Changing an antibody Fv against an RHS repeat domain-containing protein

The starting design was an antibody Fv that sat across the strands and connecting loops of an RHS repeat domain-containing protein from Gallibacterium anatis. All structures and binding effects here were computed, and none was measured. Residues are numbered sequentially along each chain.

Target: MKRTFADGSTVKMERNSLGQLLSQTDSAGRTTAYRYNELGQITQISIGEQKQLFEYNDKGYLITQIDA

Starting design: VH: EVQLVESGGGLVQPGGSLRLSCAASGFILYLYEMSWVRQAPGKGLEWVSVILLGGITDYADSVKGRFTISRHNSKNTLYLQMNSLRAEDTAVYYCARNALQYDVWGQGTTVTVSS VL: DIVMTQSPSFLSASVGDRVTITCRASQGINSKLAWYQQKPGKAPKLLIYAASSLHSGVPSRFSGSGSGTEFTLTISSLQPEDFATYYCQQFYGEPPWTFGQGTKLEIK

Predicted complex (target, then binder):
């Protein structure tokens, strides 16, 4: 799926069967990717080789954020 | 506890402006797609606007060009700037978090546009 | 825009009844449909996501089924707290992500 802005720039997006955003690619070709747990909370954001990891407790609060 | 609290509603004349706020607690707002949904008195729900994970925004045709969704990450707050308000914008405005569809809603803030 | 049509718009039923509410999409939306419950003066509450998945904390008497264009919400044994208005919403593709007009469920 592709979005074009008034300045001509574009973003391509991919979604899974639940409608969650799996990836987003800007006009420069940089791709941001997302992973989720079964509660719909982000567990990983990736741009190239850069990763952010996220962990949650049983109440849904973010308890760990790691830049890897 | 995961919570959304809207504020900033009020009475405004046609052509006026308001800014709605939606304060999030218990989760990091920019890690979720966030939306505004409204409900006119006695009517059903209407999707208004979304801000996606990467910051891309979209709007219902009825508000495009007049409303701007935004967020402030360090304040953990979502906004809806409403300009050129019309009588048909009168509604309760909800913010909603999209995780497994709209799983968290605020209690709403009321906007009344009246001469 | 994808039009979501609910039926019936109004339903009167008794505690203990089995209740079915339908939602029809004007085009195929796969299983990208949610059901919400709304009580007067309150925000909507998610019941079902992805057409058939029960949201956490929602009683098991609620169930959802369907795919494509036809969807149902079923309450297997109506309880006093279930009298509310019910909405479906599609999340297919790009916005707008439209709602059905609602089904008001009242006690008989």
């Amino acid at each position: 799926m592709k979005r074009t802005f008034a300045d001509g720039s574009t973003v391509k997006m991919e979604r899974n069967s639940l409608g969650q955003l799996l990836s987003q690619t800007d006009s420069a070709g940089r791709t941001t990717a997302y992973r989720y747990n079964e509660l719909g909370q982000i567990t990983q954001i990736s741009i190239g080789e850069q990763k952010q990891l996220f962990e949650y407790n049983d109440k849904g609060y973010l308890i760990t954020q790691i830049d890897a | 506890e995961v919570q959304l609290v809207e504020s900033g509603g009020g009475l405004v004349q046609p052509g006026g402006s308001l800014r709605l706020s939606c304060a999030a607690s218990g989760f990091i707002l920019y890690l979720y797609e966030m939306s505004w949904v409204r409900q006119a008195p006695g009517k059903g729900l209407e999707w208004v606007s979304v801000i996606l994970l990467g910051g891309i925004t979209d709007y219902a045709d009825s508000v495009k060009g007049r409303f701007t969704i935004s967020r402030h990450n360090s304040k953990n707050t979502l906004y809806l700037q409403m300009n050129s308000l019309r009588a048909e914008d009168t509604a309760v405005y909800y913010c909603a978090r999209n995780a497994l569809q709209y799983d968290v809603w605020g209690q709403g803030t009321t906007v009344t546009v009246s001469s | 825009d994808i039009v979501m049509t609910q039926s019936p718009s109004f339903l009167s039923a008794s505690v203990g009844d089995r209740v079915t509410i339908t939602c029809r999409a004007s085009q195929g939306i796969n299983s990208k449909l949610a059901w919400y419950q709304q009580k007067p003066g309150k925000a909507p509450k998610l019941l079902i996501y992805a057409a058939s998945s029960l949201h956490s904390g929602v009683p098991s008497r609620f169930s959802g089924s369907g795919s494509g264009t036809e969807f149902t919400l079923t309450i297997s044994s109506l309880q006093p707290e279930d009298f509310a208005t019910y909405y479906c919403q599609q999340f297919y593709g790009e916005p707008p992500w439209t709602f059905g007009q609602g089904t008001k469920l009242e006690i008989k």

The heavy chain supplied most of the interface. Its L31, L52, L53 and I56 lay against largely hydrophobic target strands, while its A99 and L100 met the target loop around L39 and G40. Heavy-chain E33 and D58 formed salt bridges with target R15 and R3, respectively. Light-chain K32 touched target S17, and light-chain E94 touched target M1. This design was the first baseline.

In round 1, after heavy-chain E33F, L53I and A99N and light-chain E94Y, the binder showed a large predicted loss of affinity. Phenylalanine could not preserve the salt bridge to target R15, and isoleucine reshaped a side chain fitted against target L21, Y34 and I42. The variant had no reliable placement, so its contacts could not be read.

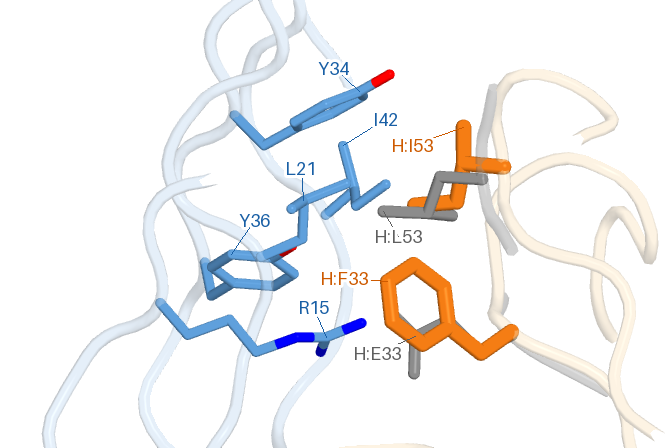
Heavy-chain L53I and E33F on the baseline pose near target R15, L21, Y34 and I42, with old side chains gray, new ones orange and target residues blue. Here and below, any dashes link polar atoms that lie close in one sampled model; only those that persist from model to model count as bonds in the text.

In round 2, with heavy-chain I28M, Y32Q, T57I and A99D, modelled association deteriorated sharply. The binder's I28, Y32 and A99 had rested against target L62, Q41 and G40, respectively. Losing an aromatic ring or adding a charge may have hurt, but no dependable complex emerged to separate the effects.

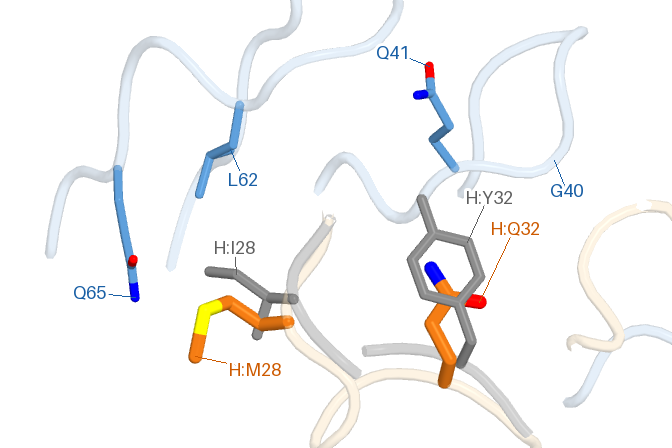
Heavy-chain I28M and Y32Q on the baseline pose near target G40, Q41, L62 and Q65.

When heavy-chain I56M was applied in round 3, binding was expected to weaken greatly. Isoleucine had covered target F5 and V11, and the variant's position was uncertain. Methionine is also hydrophobic, so the result suggested that this patch favored a compact, branched shape over a flexible chain.

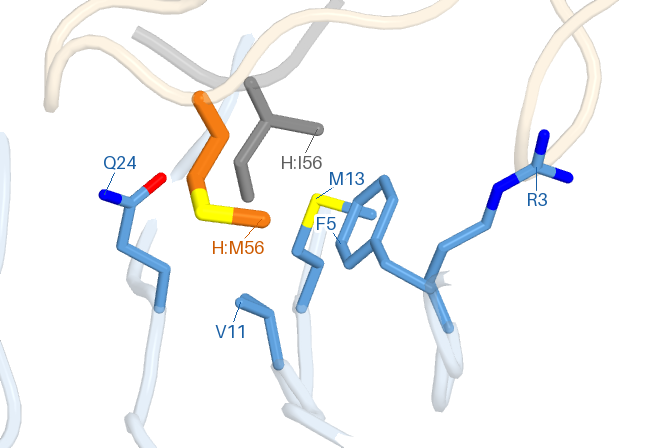
Heavy-chain I56M near target F5, V11 and M13.

In round 4, the computed effect of heavy-chain E33W was a steep fall in target engagement. No trustworthy pose remained. As with phenylalanine earlier, a bulky neutral ring had replaced the partner of target R15, and either lost charge or crowding could have been responsible.

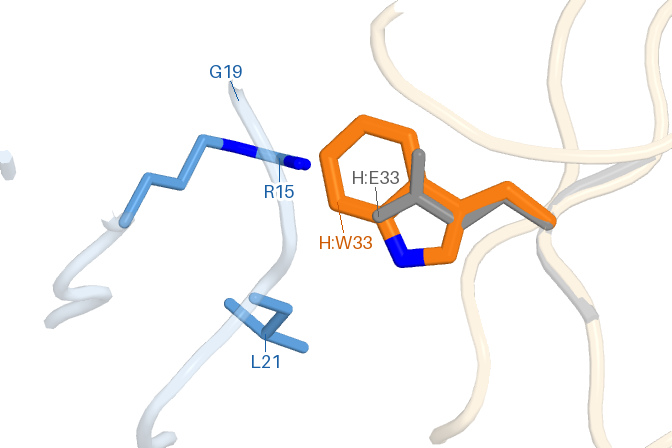
Heavy-chain E33W on the baseline pose near target R15, G19 and L21.

In round 5, in the presence of heavy-chain I28Q, L31T, L53D and A99V, predicted binding was greatly diminished. The binder's L31 had lain against target I42 and F54, next to the patch under its L53. Making both leucines polar probably suited this oily surface poorly, although the variant could not be placed well enough to tell.

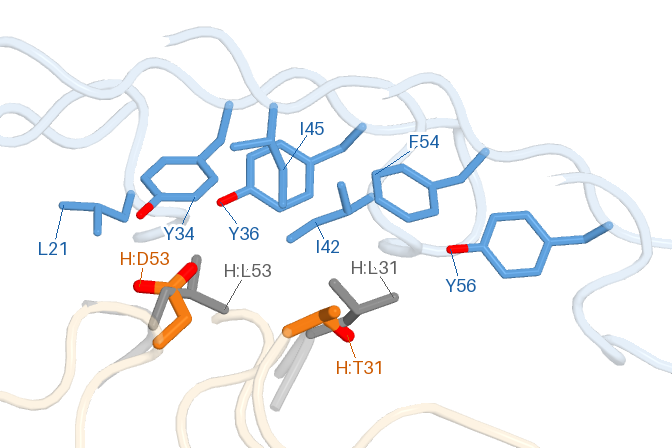
Heavy-chain L53D and L31T on the baseline pose near target L21, Y34, I42 and F54.

Round 6 tried heavy-chain E33W with light-chain K32H, G93L and E94Y, and modelled binding dropped far below the baseline. Again there was no credible pose. E33W had been damaging alone, so little could be learned about the light-chain changes near target M1 and S17.

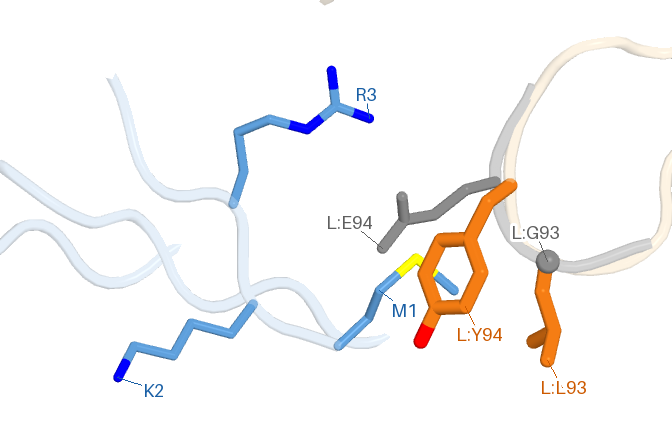
Light-chain E94Y and G93L on the baseline pose near target M1, K2 and R3.

In round 7, after heavy-chain Y30H, Y32F, I56K and L100V, predicted affinity fell heavily. Lysine brought a positive charge to the position over target F5 and V11, near target R3. That was a plausible liability, but with several changes and an unresolved complex, the cause stayed open.

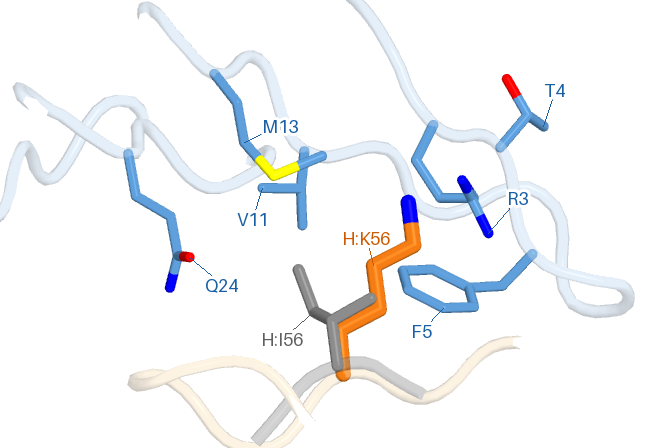
Heavy-chain I56K on the baseline pose near target R3, F5, V11 and M13.

In round 8, with heavy-chain Y102R, computed association became much poorer. The tyrosine had made no consistent contact with the target, and the variant had no settled pose. The contacts did not explain this result.

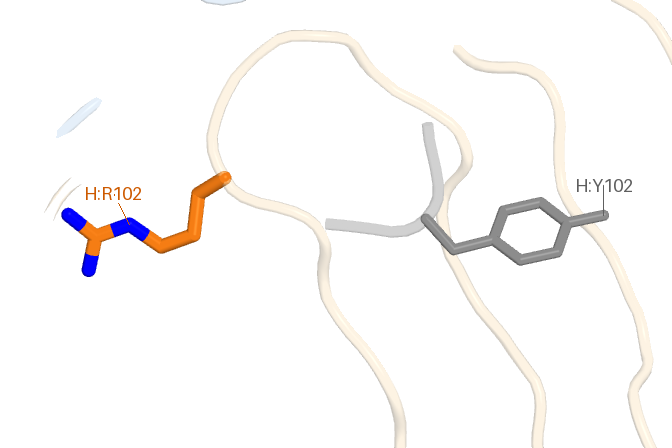
Heavy-chain Y102R on the baseline pose, with no target residue close enough to draw.

When heavy-chain L31P and Q101R were applied in round 9, binding was expected to be far weaker. Proline removed the leucine over target I42 and F54 and constrained the backbone, while arginine replaced a glutamine that only grazed target L18. The uncertain placement left neither change singled out.

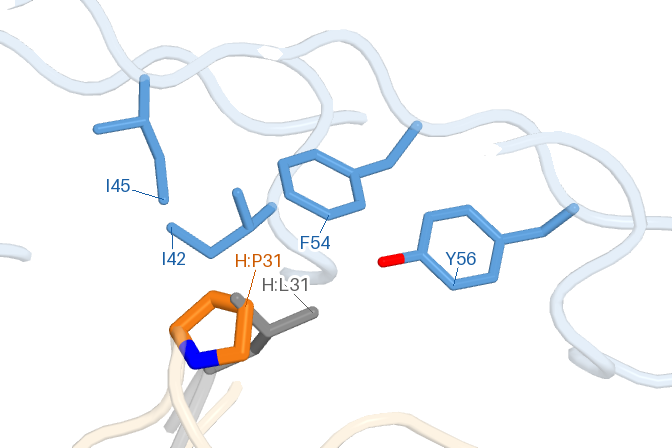
Heavy-chain L31P near target I42, I45, F54 and Y56.

In round 10, the predicted effect of heavy-chain D58K was greatly reduced engagement. Aspartate had paired with target R3, and lysine presumably turned that attraction into repulsion, though no convincing complex was available to show it.

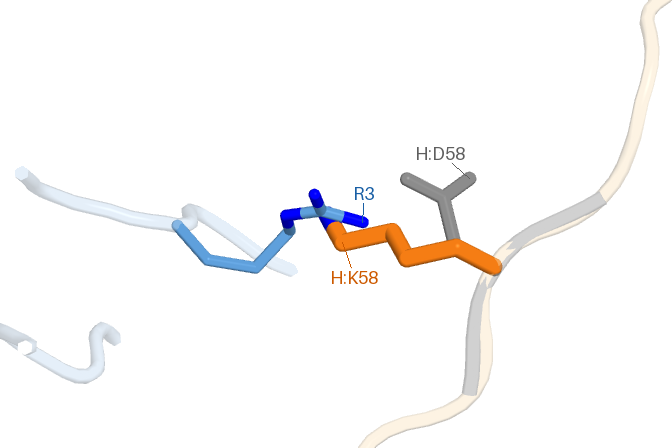
Heavy-chain D58K on the baseline pose near target R3.

In round 11, in the presence of heavy-chain I28T and L100P and light-chain K32H and E94V, modelled binding was enhanced. Light-chain V94 reached beyond target M1 to K2, R3 and M13, perhaps because a small nonpolar group fitted their hydrocarbon portions. Light-chain H32 stayed against target S17 and hydrogen-bonded to the backbone of target N16. Heavy-chain P100 met target L18 instead of L39 and G40, while heavy-chain T28 only brushed target L62.

Elsewhere, heavy-chain Y30 and the backbone of heavy-chain L53 gained hydrogen bonds to target Q65 and Q24, respectively, while contacts with target G40, I42 and Y61 were given up. No single change could be credited, and all four entered the new baseline.

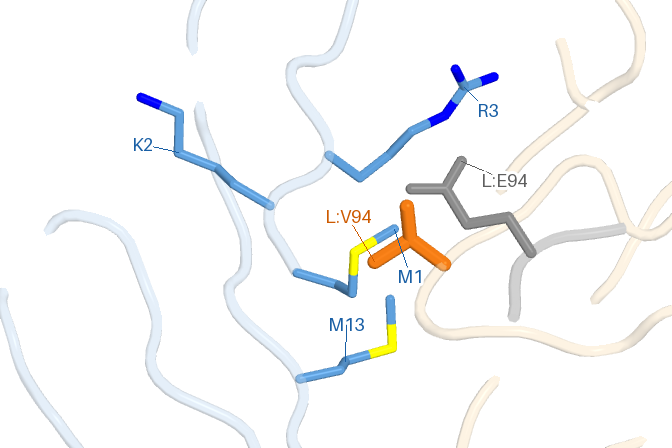
Light-chain E94V near target M1, K2, R3 and M13.

Round 12 tried heavy-chain L53V and I56M, and predicted binding dropped. The shorter valine kept target Y34 and I42 but lost L21, along with the backbone hydrogen bond to Q24. Methionine kept target V11 but exchanged F5 for Q24, consistent with the shape preference inferred earlier. A new bond from the heavy-chain G54 backbone to target Y34 apparently did not compensate, and the baseline stood.

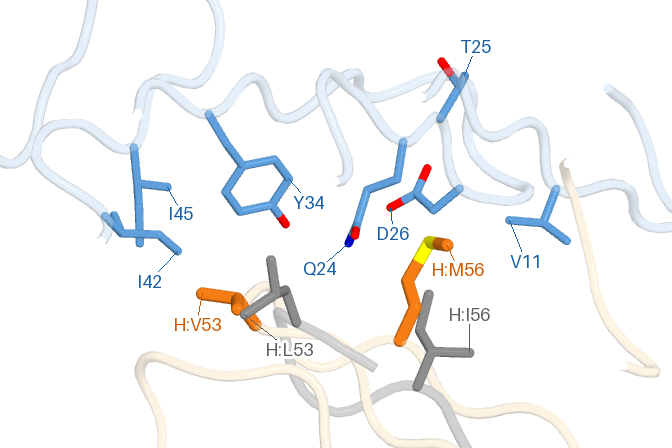
Heavy-chain L53V and I56M near target V11, Q24, Y34 and I42.

In round 13, after heavy-chain L52H, the binder showed a predicted gain in affinity. Histidine touched target M13 as leucine had, and heavy-chain I56 now reached M13 too. Other contacts with target M1, F5 and R15 disappeared, so the gain had no clear explanation in the contacts. A polar ring may have suited a site with target R15 and Q24 nearby. L52H joined the baseline.

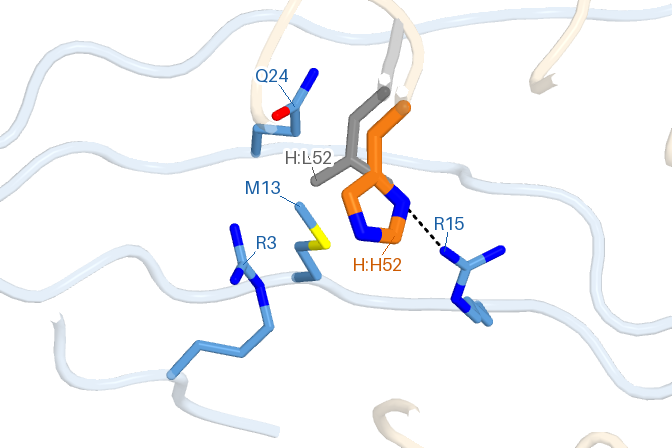
Heavy-chain L52H near target R3, M13, R15 and Q24.

In round 14, with heavy-chain I56G and P100I, modelled association deteriorated severely. Glycine left no lasting contact where isoleucine had covered target F5, V11 and M13. Heavy-chain I100 moved from target L18 to L39 and G40, and its neighbors gained hydrogen bonds to target G19 and Q20, while light-chain V94 lost target R3. Uncovering the hydrophobic patch was the likelier cost, though it was not isolated. Neither change was kept.

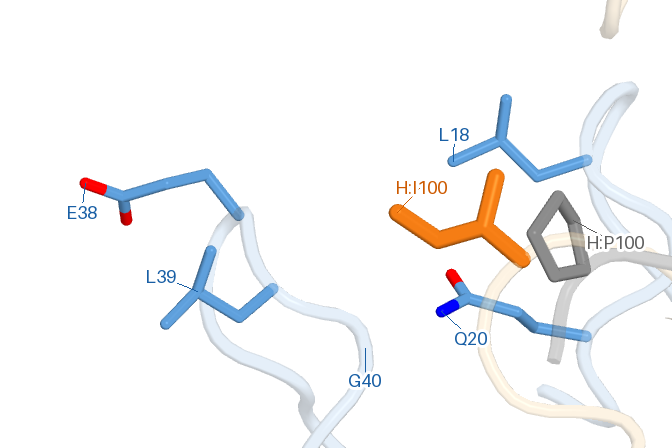
Heavy-chain P100I near target L18, Q20, L39 and G40.

When heavy-chain G54K was applied in round 15, binding was expected to weaken. Glycine had skimmed target Q24 and Y34, whereas lysine lay against Q24 and T32. Despite some added contacts, heavy-chain L53 lost its backbone bond to target Q24, heavy-chain I56 lost target M13, and heavy-chain K64 approached the like-charged target R3. The long side chain probably displaced the loop, and glycine was retained.

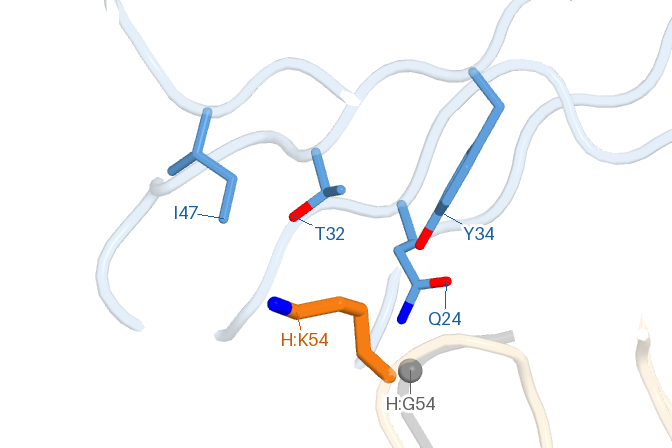
Heavy-chain G54K near target Q24, T32 and Y34.

In round 16, the computed effect of heavy-chain Y102R with light-chain F91Y was improved engagement. Neither old residue had held a contact. Light-chain Y91 now lay against target G19 and hydrogen-bonded to the backbone of target L18, presumably through its added hydroxyl, while heavy-chain R102 met target L39. Heavy-chain D58 and P100 lost their packing against target R3 and L18, respectively. Y102R had fared badly alone in the starting design, so its effect may have depended on its surroundings. Both changes were kept.

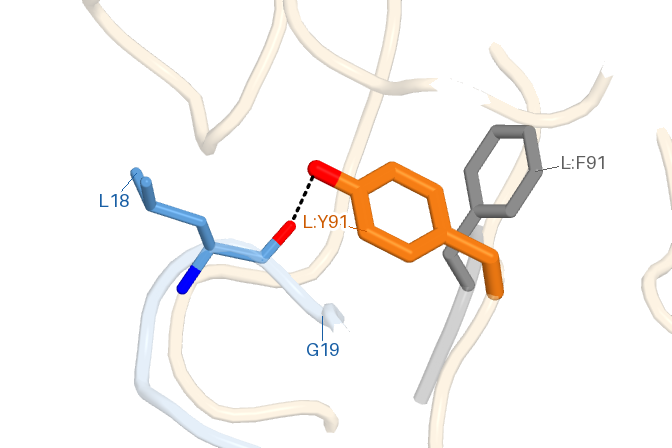
Light-chain F91Y near target L18 and G19.

This last baseline was the best design, carrying heavy-chain I28T, L52H, L100P and Y102R and light-chain K32H, F91Y and E94V. Its predicted binding was far better than at the start, although the modelled interface was only moderately certain.

Final design: VH: EVQLVESGGGLVQPGGSLRLSCAASGFTLYLYEMSWVRQAPGKGLEWVSVIHLGGITDYADSVKGRFTISRHNSKNTLYLQMNSLRAEDTAVYYCARNAPQRDVWGQGTTVTVSS VL: DIVMTQSPSFLSASVGDRVTITCRASQGINSHLAWYQQKPGKAPKLLIYAASSLHSGVPSRFSGSGSGTEFTLTISSLQPEDFATYYCQQYYGVPPWTFGQGTKLEIK

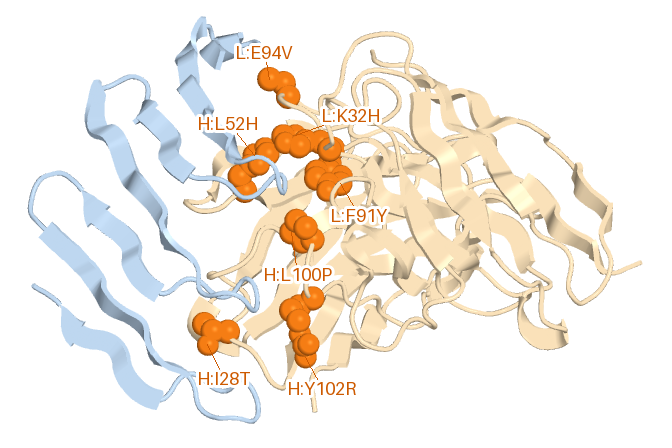
The final complex, with the target pale blue, the binder pale orange and the changed side chains as orange spheres.

On the target's strands, the predictions favored branched hydrophobic side chains: heavy-chain I56 over target F5, V11 and M13, heavy-chain L53 over target L21, Y34 and I42, and heavy-chain L31 over target F54. Target R15 was served by acidic heavy-chain E33, a hydrogen bond from heavy-chain H52 and packing from light-chain W97. Nonpolar light-chain V94 lay against target R3.

On the target's loops, they favored polar groups able to reach the backbone: light-chain H32 at target N16, light-chain Y91 at target L18, and heavy-chain Q101 at target E38 and G40. In the heavy chain, they argued against aromatic rings at 33, lysine at 54 or 58, and methionine at 56. They also suggested, less directly, avoiding shorter or charged side chains at 53 and 56.